Fitting a nanobody to a bacterial galactosyldiacylglycerol synthase

A surface that mixes nonpolar side chains with many carboxylates poses a chemical problem: a binder must cover the former without stripping water from charges it cannot pair. Our target, a sequence from a bacterial galactosyldiacylglycerol synthase, offers such a surface to a nanobody.

The target sequence: MIKLKDKDTGLALDSITEEHLKFLVDQLEEESDEDQDYYLNQTTVDLFAAVDGADPALIDVLRKALNGREEMEIVWSRT

The starting nanobody: EVQLVESGGGVVQPGGSLRLSCVASRIDSSKYIMAWYRQTPGNQRDWLATINSRGTSIYADSVKGRFTVSRDNAKNTVYLQMNSLRPEDTALYYCRDETRGYWGQGTLVTVSS

Modelled complex:
Amino acid sequence: MIKLKDKDTGLALDSITEEHLKFLVDQLEEESDEDQDYYLNQTTVDLFAAVDGADPALIDVLRKALNGREEMEIVWSRT
Amino acid sequence: EVQLVESGGGVVQPGGSLRLSCVASRIDSSKYIMAWYRQTPGNQRDWLATINSRGTSIYADSVKGRFTVSRDNAKNTVYLQMNSLRPEDTALYYCRDETRGYWGQGTLVTVSS
Repeated sequence: MIKLKDKDTGLALDSITEEHLKFLVDQLEEESDEDQDYYLNQTTVDLFAAVDGADPALIDVLRKALNGREEMEIVWSRT
Repeated sequence: EVQLVESGGGVVQPGGSLRLSCVASRIDSSKYIMAWYRQTPGNQRDWLATINSRGTSIYADSVKGRFTVSRDNAKNTVYLQMNSLRPEDTALYYCRDETRGYWGQGTLVTVSS
């Protein structure tokens, strides 16, 4: 179980699966820094939705997290 | 210093075509999500197209069917092919590294008779 948090507000977001996290890592390819902070914007989420094999459940979590904002950062952790 | 350098802008007649290039230096852009935006004076930058490392791409409705984003990872370059250009496409065009938040300095496209 992967917990997500909105970095700016500190609010907990929906949890995601390990497979969801792997998808995010593969798409964002952040290799040099902590892989726990991800920058997202509306177009990035739209791109994820267009990737073959994307899980609609993950896309829904990310859209809800943006909550009409143009951009945000998420923080993930394992529990 | 990381630089994204756009080129290929210019003056073109309505109905014409241009291909913009975005060359990354001091970073390997081939692994990252890249995008094109444009801006007219006094307005926010408008998103146009986004492409991931594997070539999956999406487009704003206003340019779908006329613009094509592509990449040549061997050259560390992303392209925007613009066809059927209209006067309202006149703008400063930017590429962006969507993963890391870097912007280019822009290349001007003017569509006018």

Every structure and effect on binding here comes from calculation rather than experiment. Numbering is sequential along each chain, not by an antibody scheme, and residues belong to the binder unless assigned to the target.

At the start, Ile33 of CDR1 and Thr50, Asn52 and Ile58 of CDR2 surround target Leu47, on a helix. In CDR3, Arg96 hydrogen-bonds to target Tyr39, and Glu98 to target Asn41 and Thr43. Each variant is built on the best design so far, the working design, and only improvements are carried forward.

Binding by a variant with leucine in place of Thr50 and proline in place of Arg96 is predicted to trail far behind that of the starting design. Threonine lies against target Leu47 and arginine bonds to target Tyr39, but the variant cannot be placed reliably. Proline cannot supply that bond and may distort CDR3, although leucine could share the blame.

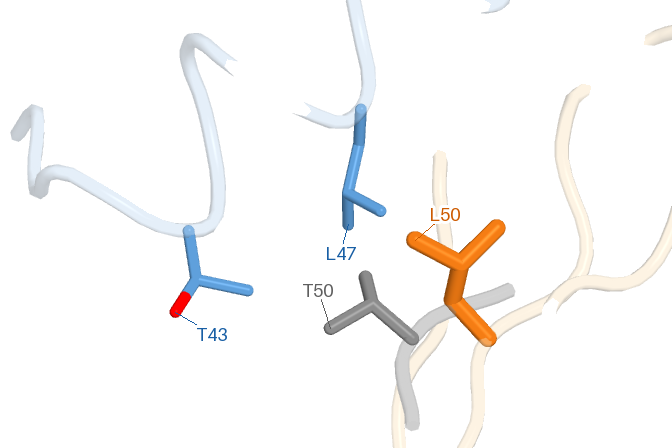
Leucine in place of Thr50 near target Thr43 and Leu47, with the old side chain gray, the new one orange and target residues blue. Each close-up shows one of several predicted models, with close polar atoms joined by dashes; the text counts only contacts that most of the models share.

The predicted effect of tyrosine in place of Ser29 and lysine in place of Ser53 is stronger binding. Neither serine has a steady partner, nor does Tyr29 in CDR1. Lys53 in CDR2, however, rests on target Asp26 and hydrogen-bonds to its backbone, while Tyr32 gains contact with target Glu30. A positive charge plausibly suits this acidic stretch, though neither substitution is tested alone. Both enter the working design.

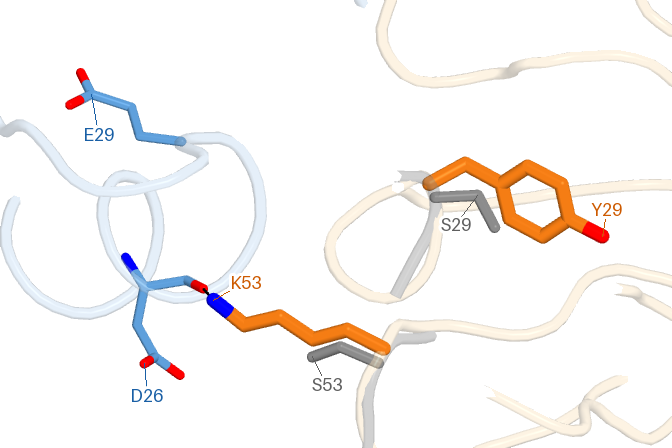
Lysine in place of Ser53 and tyrosine in place of Ser29, with target Asp26 and Glu29.

All told, a variant with valine in place of Asn52 and isoleucine in place of Thr56 is expected to bind far more weakly. In CDR2, Asn52 hydrogen-bonds to target Gln27, and Thr56 covers target Leu47, Ala50 and Val51. No dependable complex emerges afterward. Valine cannot make the bond and isoleucine may crowd the helix, but the causes are inseparable.

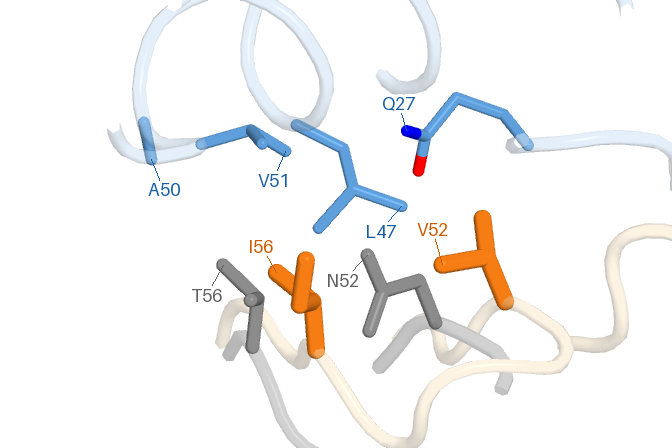
Valine in place of Asn52 and isoleucine in place of Thr56, with target Gln27, Leu47, Ala50 and Val51.

A variant with isoleucine in place of Thr50 and phenylalanine in place of Gly101 is predicted to keep roughly the working design's affinity. Ile50 reaches target Thr43 as well as Leu47, and Phe101 in CDR3 leans on target Tyr39, which glycine only grazes. The hydrogen bonds from Arg96 to target Tyr39 and Glu98 to target Thr43 disappear, perhaps cancelling the added packing.

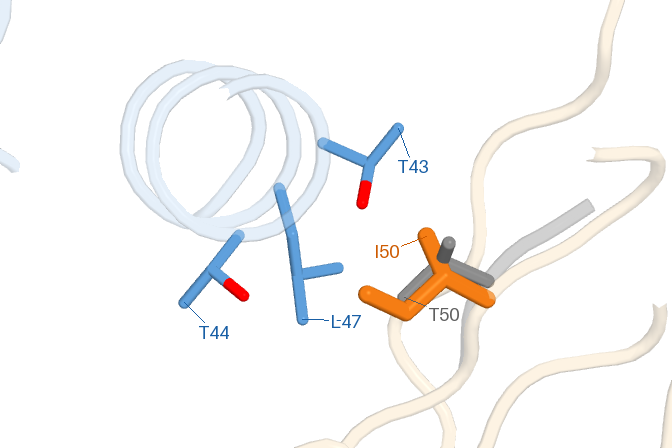
Isoleucine in place of Thr50, with target Thr43, Thr44 and Leu47.

With serine in place of both Thr56 and Thr99, the target is expected to be bound far worse. Thr56 sits on the target's nonpolar patch and Thr99 in CDR3 brushes target Leu28 and Tyr39, whereas the variant's position is uncertain. Each serine lacks a methyl group, so lost packing at either site could be responsible.

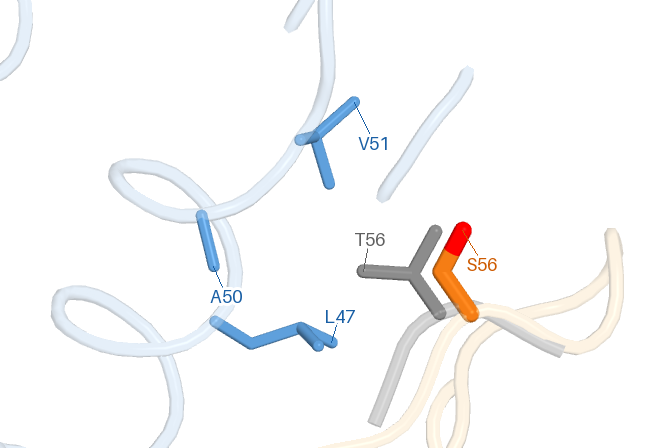
Serine in place of Thr56, with target Leu47, Ala50 and Val51.

Computed binding with isoleucine in place of Thr50, now alone, resembles that of the working design. Isoleucine again adds target Thr43 to its contact with target Leu47, but Ile58 leaves that leucine and Glu98 loses its bond to target Thr43. Extra bulk seems merely to trade contacts, and threonine stays.

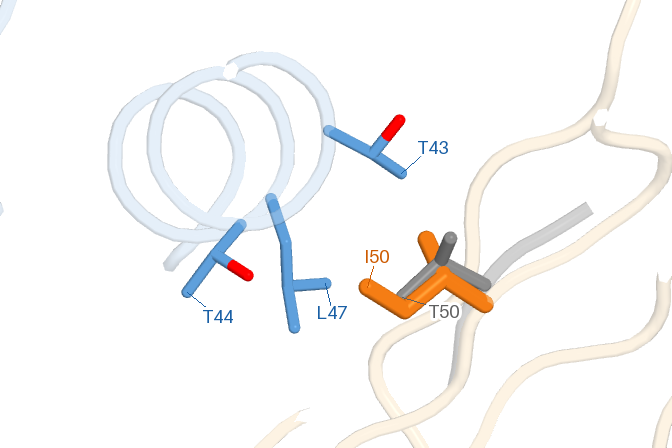
Isoleucine in place of Thr50, beside target Thr43, Thr44 and Leu47.

The expected effect of arginine in place of Ser57 and asparagine in place of Arg96 is weaker binding. Ser57 in CDR2 skims target Leu47, while Arg96 bonds to target Tyr39 and forms a salt bridge with target Glu71. Neither replacement holds a steady contact. Losing the long cation at 96 is a reasonable explanation, though not an isolated one.

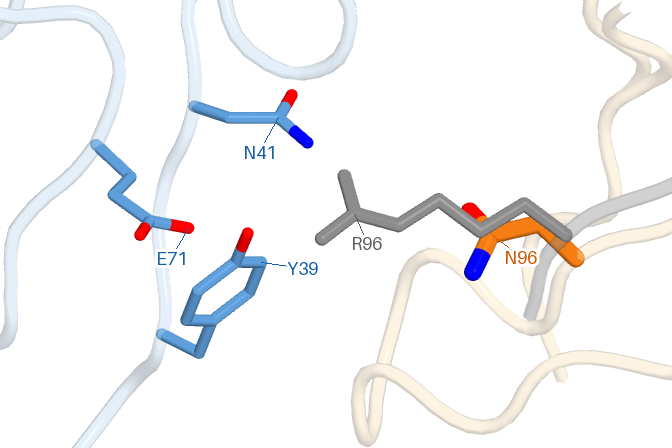
Asparagine in place of Arg96, with target Tyr39, Asn41 and Glu71.

Overall, the variant with glycine in place of Ser57 is modelled as binding far more weakly. It has no trustworthy placement, which serine's marginal contact with target Leu47 does not explain. Glycine may loosen the backbone that positions Thr56 and Ile58.

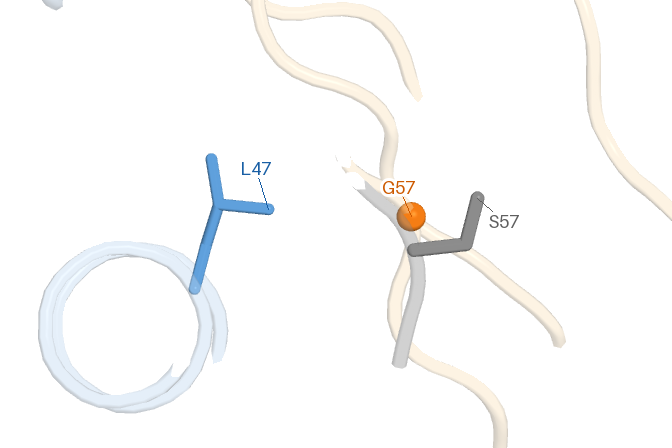
Glycine in place of Ser57, with target Leu47.

The variant with aspartate in place of Ile58 is predicted to lose much of its affinity. Isoleucine lies across target Asp46 and Leu47, and no convincing complex forms without it. Aspartate probably costs twice, by removing nonpolar cover and by bringing like charges together.

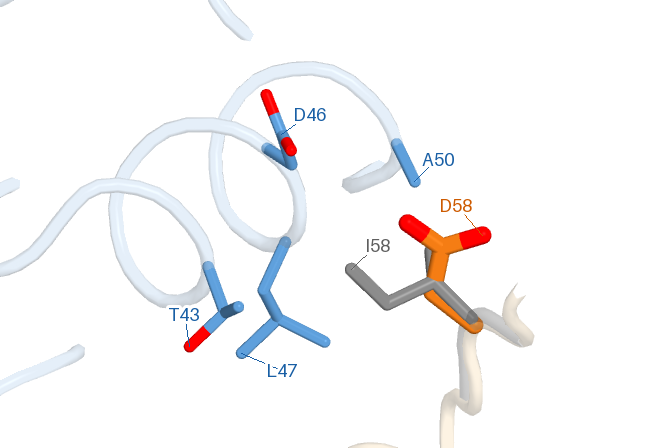
Aspartate in place of Ile58, laid onto the earlier design's pose, with target Thr43, Asp46, Leu47 and Ala50.

With asparagine in place of Thr50 and valine in place of Thr99, the target is expected to be bound better than by the working design. Asn50 keeps contact with target Leu47 and adds a hydrogen bond to the backbone of target Thr43. Val99 settles against target Leu28, which threonine scarcely reaches. Either gain may outweigh the loss of Asn52's contact with target Leu47 and Glu98's bond to target Thr43. Both substitutions are kept.

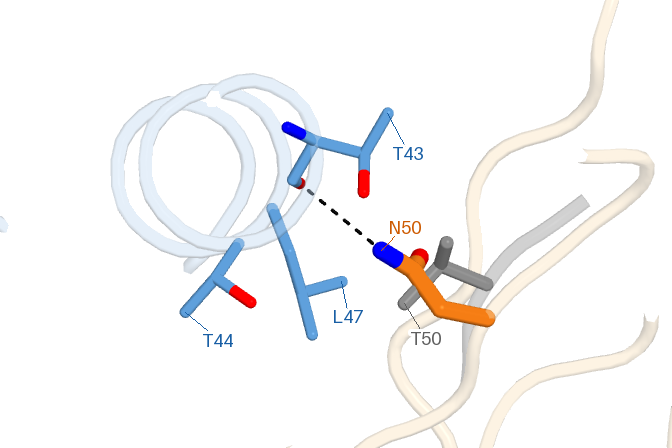
Asparagine in place of Thr50, with target Thr43, Thr44 and Leu47.

Binding with lysine in place of Arg96 is predicted to resemble that of the working design. Lysine preserves the hydrogen bond to target Tyr39, suggesting that another long, positive donor can serve. Arginine stays.

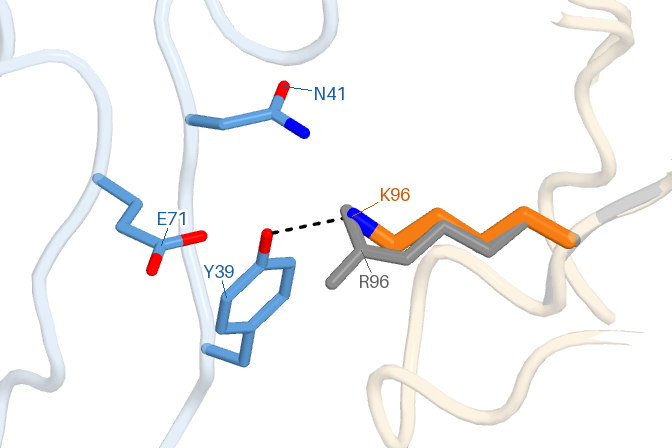
Lysine in place of Arg96, with target Tyr39, Asn41 and Glu71.

The computed effect of aspartate in place of Asn50 is that binding weakens. Aspartate still touches target Leu47, and both it and Glu98 bond to target Thr43, but the bond to that residue's backbone is gone. A carboxylate cannot donate hydrogen bonds as an amide does, and is probably costly to bury beside leucine.

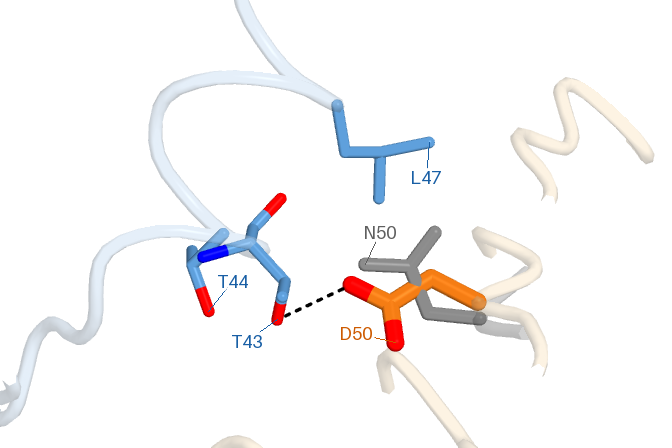
Aspartate in place of Asn50, with target Thr43, Thr44 and Leu47.

On balance, the variant with leucine in place of Thr56 is predicted to bind about as before. Leucine covers the same target residues, Leu47, Ala50 and Val51, while Asn52 loses its bond to target Gln27. The larger side chain appears to fit without net benefit, so threonine remains.

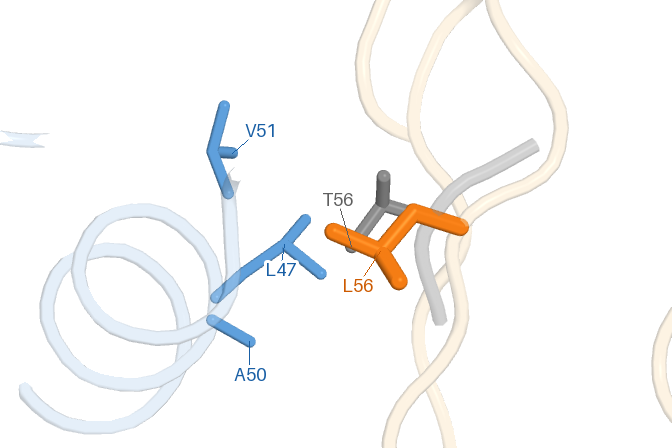
Leucine in place of Thr56, with target Leu47, Ala50 and Val51.

The variant with proline in place of Gly101 is expected to gain affinity. Glycine has no steady partner at this stage, whereas the proline ring rests against target Tyr39. Phenylalanine reaches that tyrosine too, without a gain in its paired variant, so proline's advantage may lie in stiffening CDR3 or sparing Arg96's hydrogen bond. Pro101 joins the working design.

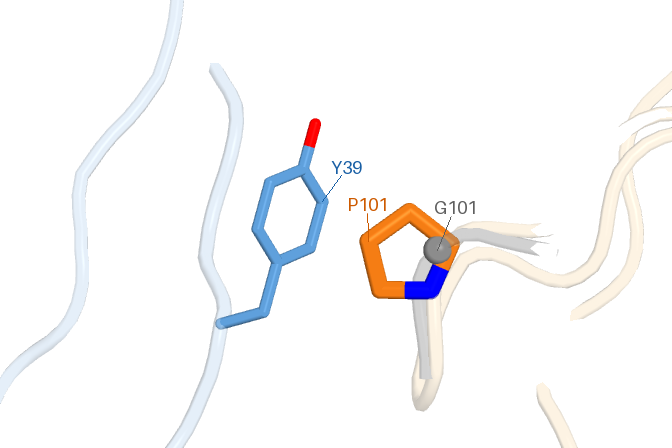
Proline in place of Gly101, with target Tyr39.

With threonine in place of Asn50 and aspartate in place of Glu98, the target is predicted to be bound far worse. Threonine retains target Leu47 but gives up the backbone bond to target Thr43. The shorter Asp98 loses the bond to target Asn41 and only grazes target Tyr39 and Thr44. Despite some new packing by Asn52 and Lys53, the links from Lys53 to target Asp26, Thr56 to target Leu47 and Arg96 to target Tyr39 suffer too, suggesting that the pair shifts the whole interface.

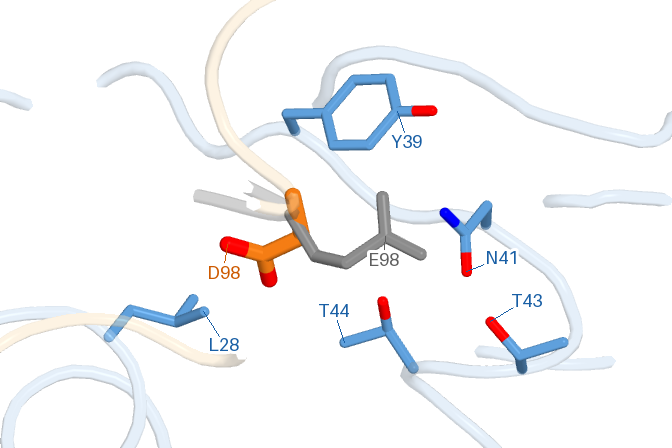
Aspartate in place of Glu98, with target Leu28, Tyr39, Asn41, Thr43 and Thr44.

Modelled binding with tyrosine in place of Lys31 and leucine in place of Glu98 falls far short of the working design's. Lys31 in CDR1 lies against target Glu29 and Glu98 bonds to target Asn41, but the variant's contacts cannot be assigned reliably. Leucine cannot make that bond, and tyrosine removes a positive charge near an acidic loop. Either could matter.

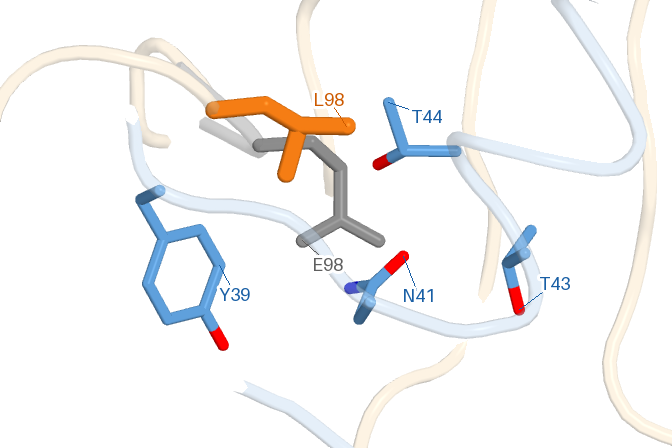
Leucine in place of Glu98, with target Tyr39, Asn41, Thr43 and Thr44.

The predicted effect of tryptophan in place of Thr56 and phenylalanine in place of Pro101 is much weaker binding. The original residues fit against the target's nonpolar patch and its Tyr39, respectively, and the variant finds no well-defined orientation. Tryptophan may be too large, and losing proline may relax CDR3.

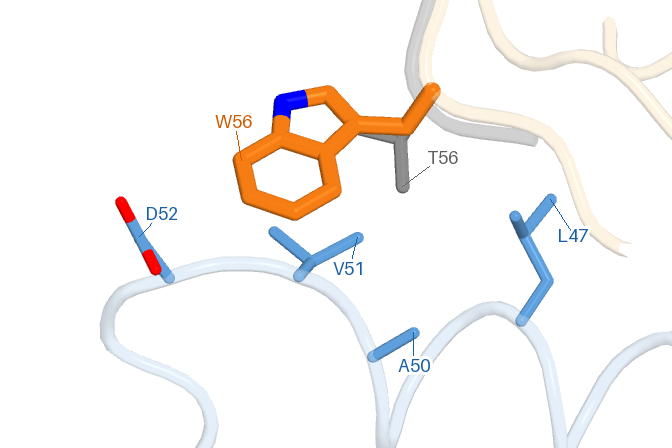
Tryptophan in place of Thr56, with target Leu47, Ala50, Val51 and Asp52.

All told, a variant with isoleucine in place of Thr56 and tyrosine in place of Arg96 is computed to bind far more weakly. No credible arrangement replaces the old contacts with the target's helix and its Tyr39 and Glu71. Tyrosine cannot form arginine's salt bridge, and isoleucine, branched close to the backbone, may fit less easily than leucine. Neither is tested alone.

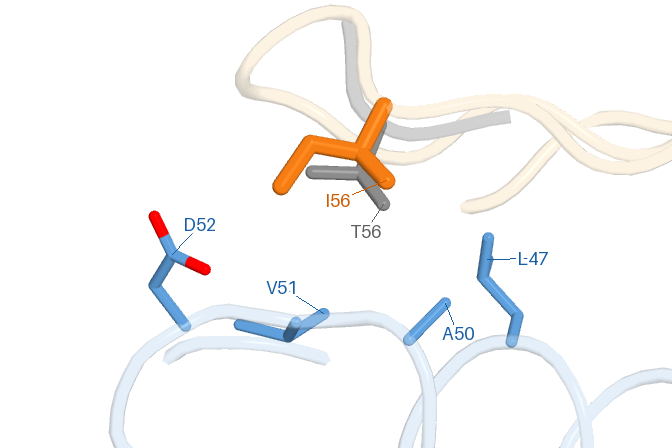
Isoleucine in place of Thr56, with target Leu47, Ala50, Val51 and Asp52.

The best design overall therefore carries Tyr29, Asn50, Lys53, Val99 and Pro101. It is predicted to bind far better than the start, with moderate confidence in the modelled interface.

Its sequence: EVQLVESGGGVVQPGGSLRLSCVASRIDYSKYIMAWYRQTPGNQRDWLANINKRGTSIYADSVKGRFTVSRDNAKNTVYLQMNSLRPEDTALYYCRDEVRPYWGQGTLVTVSS

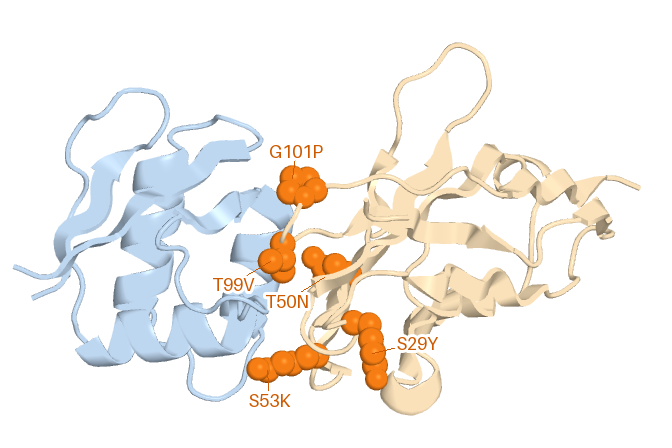
The final complex, with the target pale blue, the binder pale orange and side chains that differ from the start as orange spheres.

What does this target want from a binder? The predictions favor modestly sized side chains covering target Leu47 and its neighbors: Ile33, Ile58 and threonine or leucine at 56, with Ser57 retained between the last two. Around that patch they favor neutral amides, with Asn50 bonding to the backbone of target Thr43 and Asn52 to target Gln27. In CDR3 they favor a glutamate at 98, long enough to reach target Asn41, with compact nonpolar Val99 on target Leu28 and Pro101 on target Tyr39.

The acidic surroundings are met by positive charge. In the final model, Lys53 pairs with target Asp26 and Glu29, Arg54 with target Asp26, Arg100 with target Glu30 and Asp35, and Arg96, for which lysine can stand in, with target Glu71. The predictions most directly disfavor aspartate at 50 or 58 and glycine at 57. Less certainly, because the evidence comes from paired substitutions, they disfavor removing the cation at 96, shortening or neutralizing Glu98, and putting serine, isoleucine or tryptophan at 56.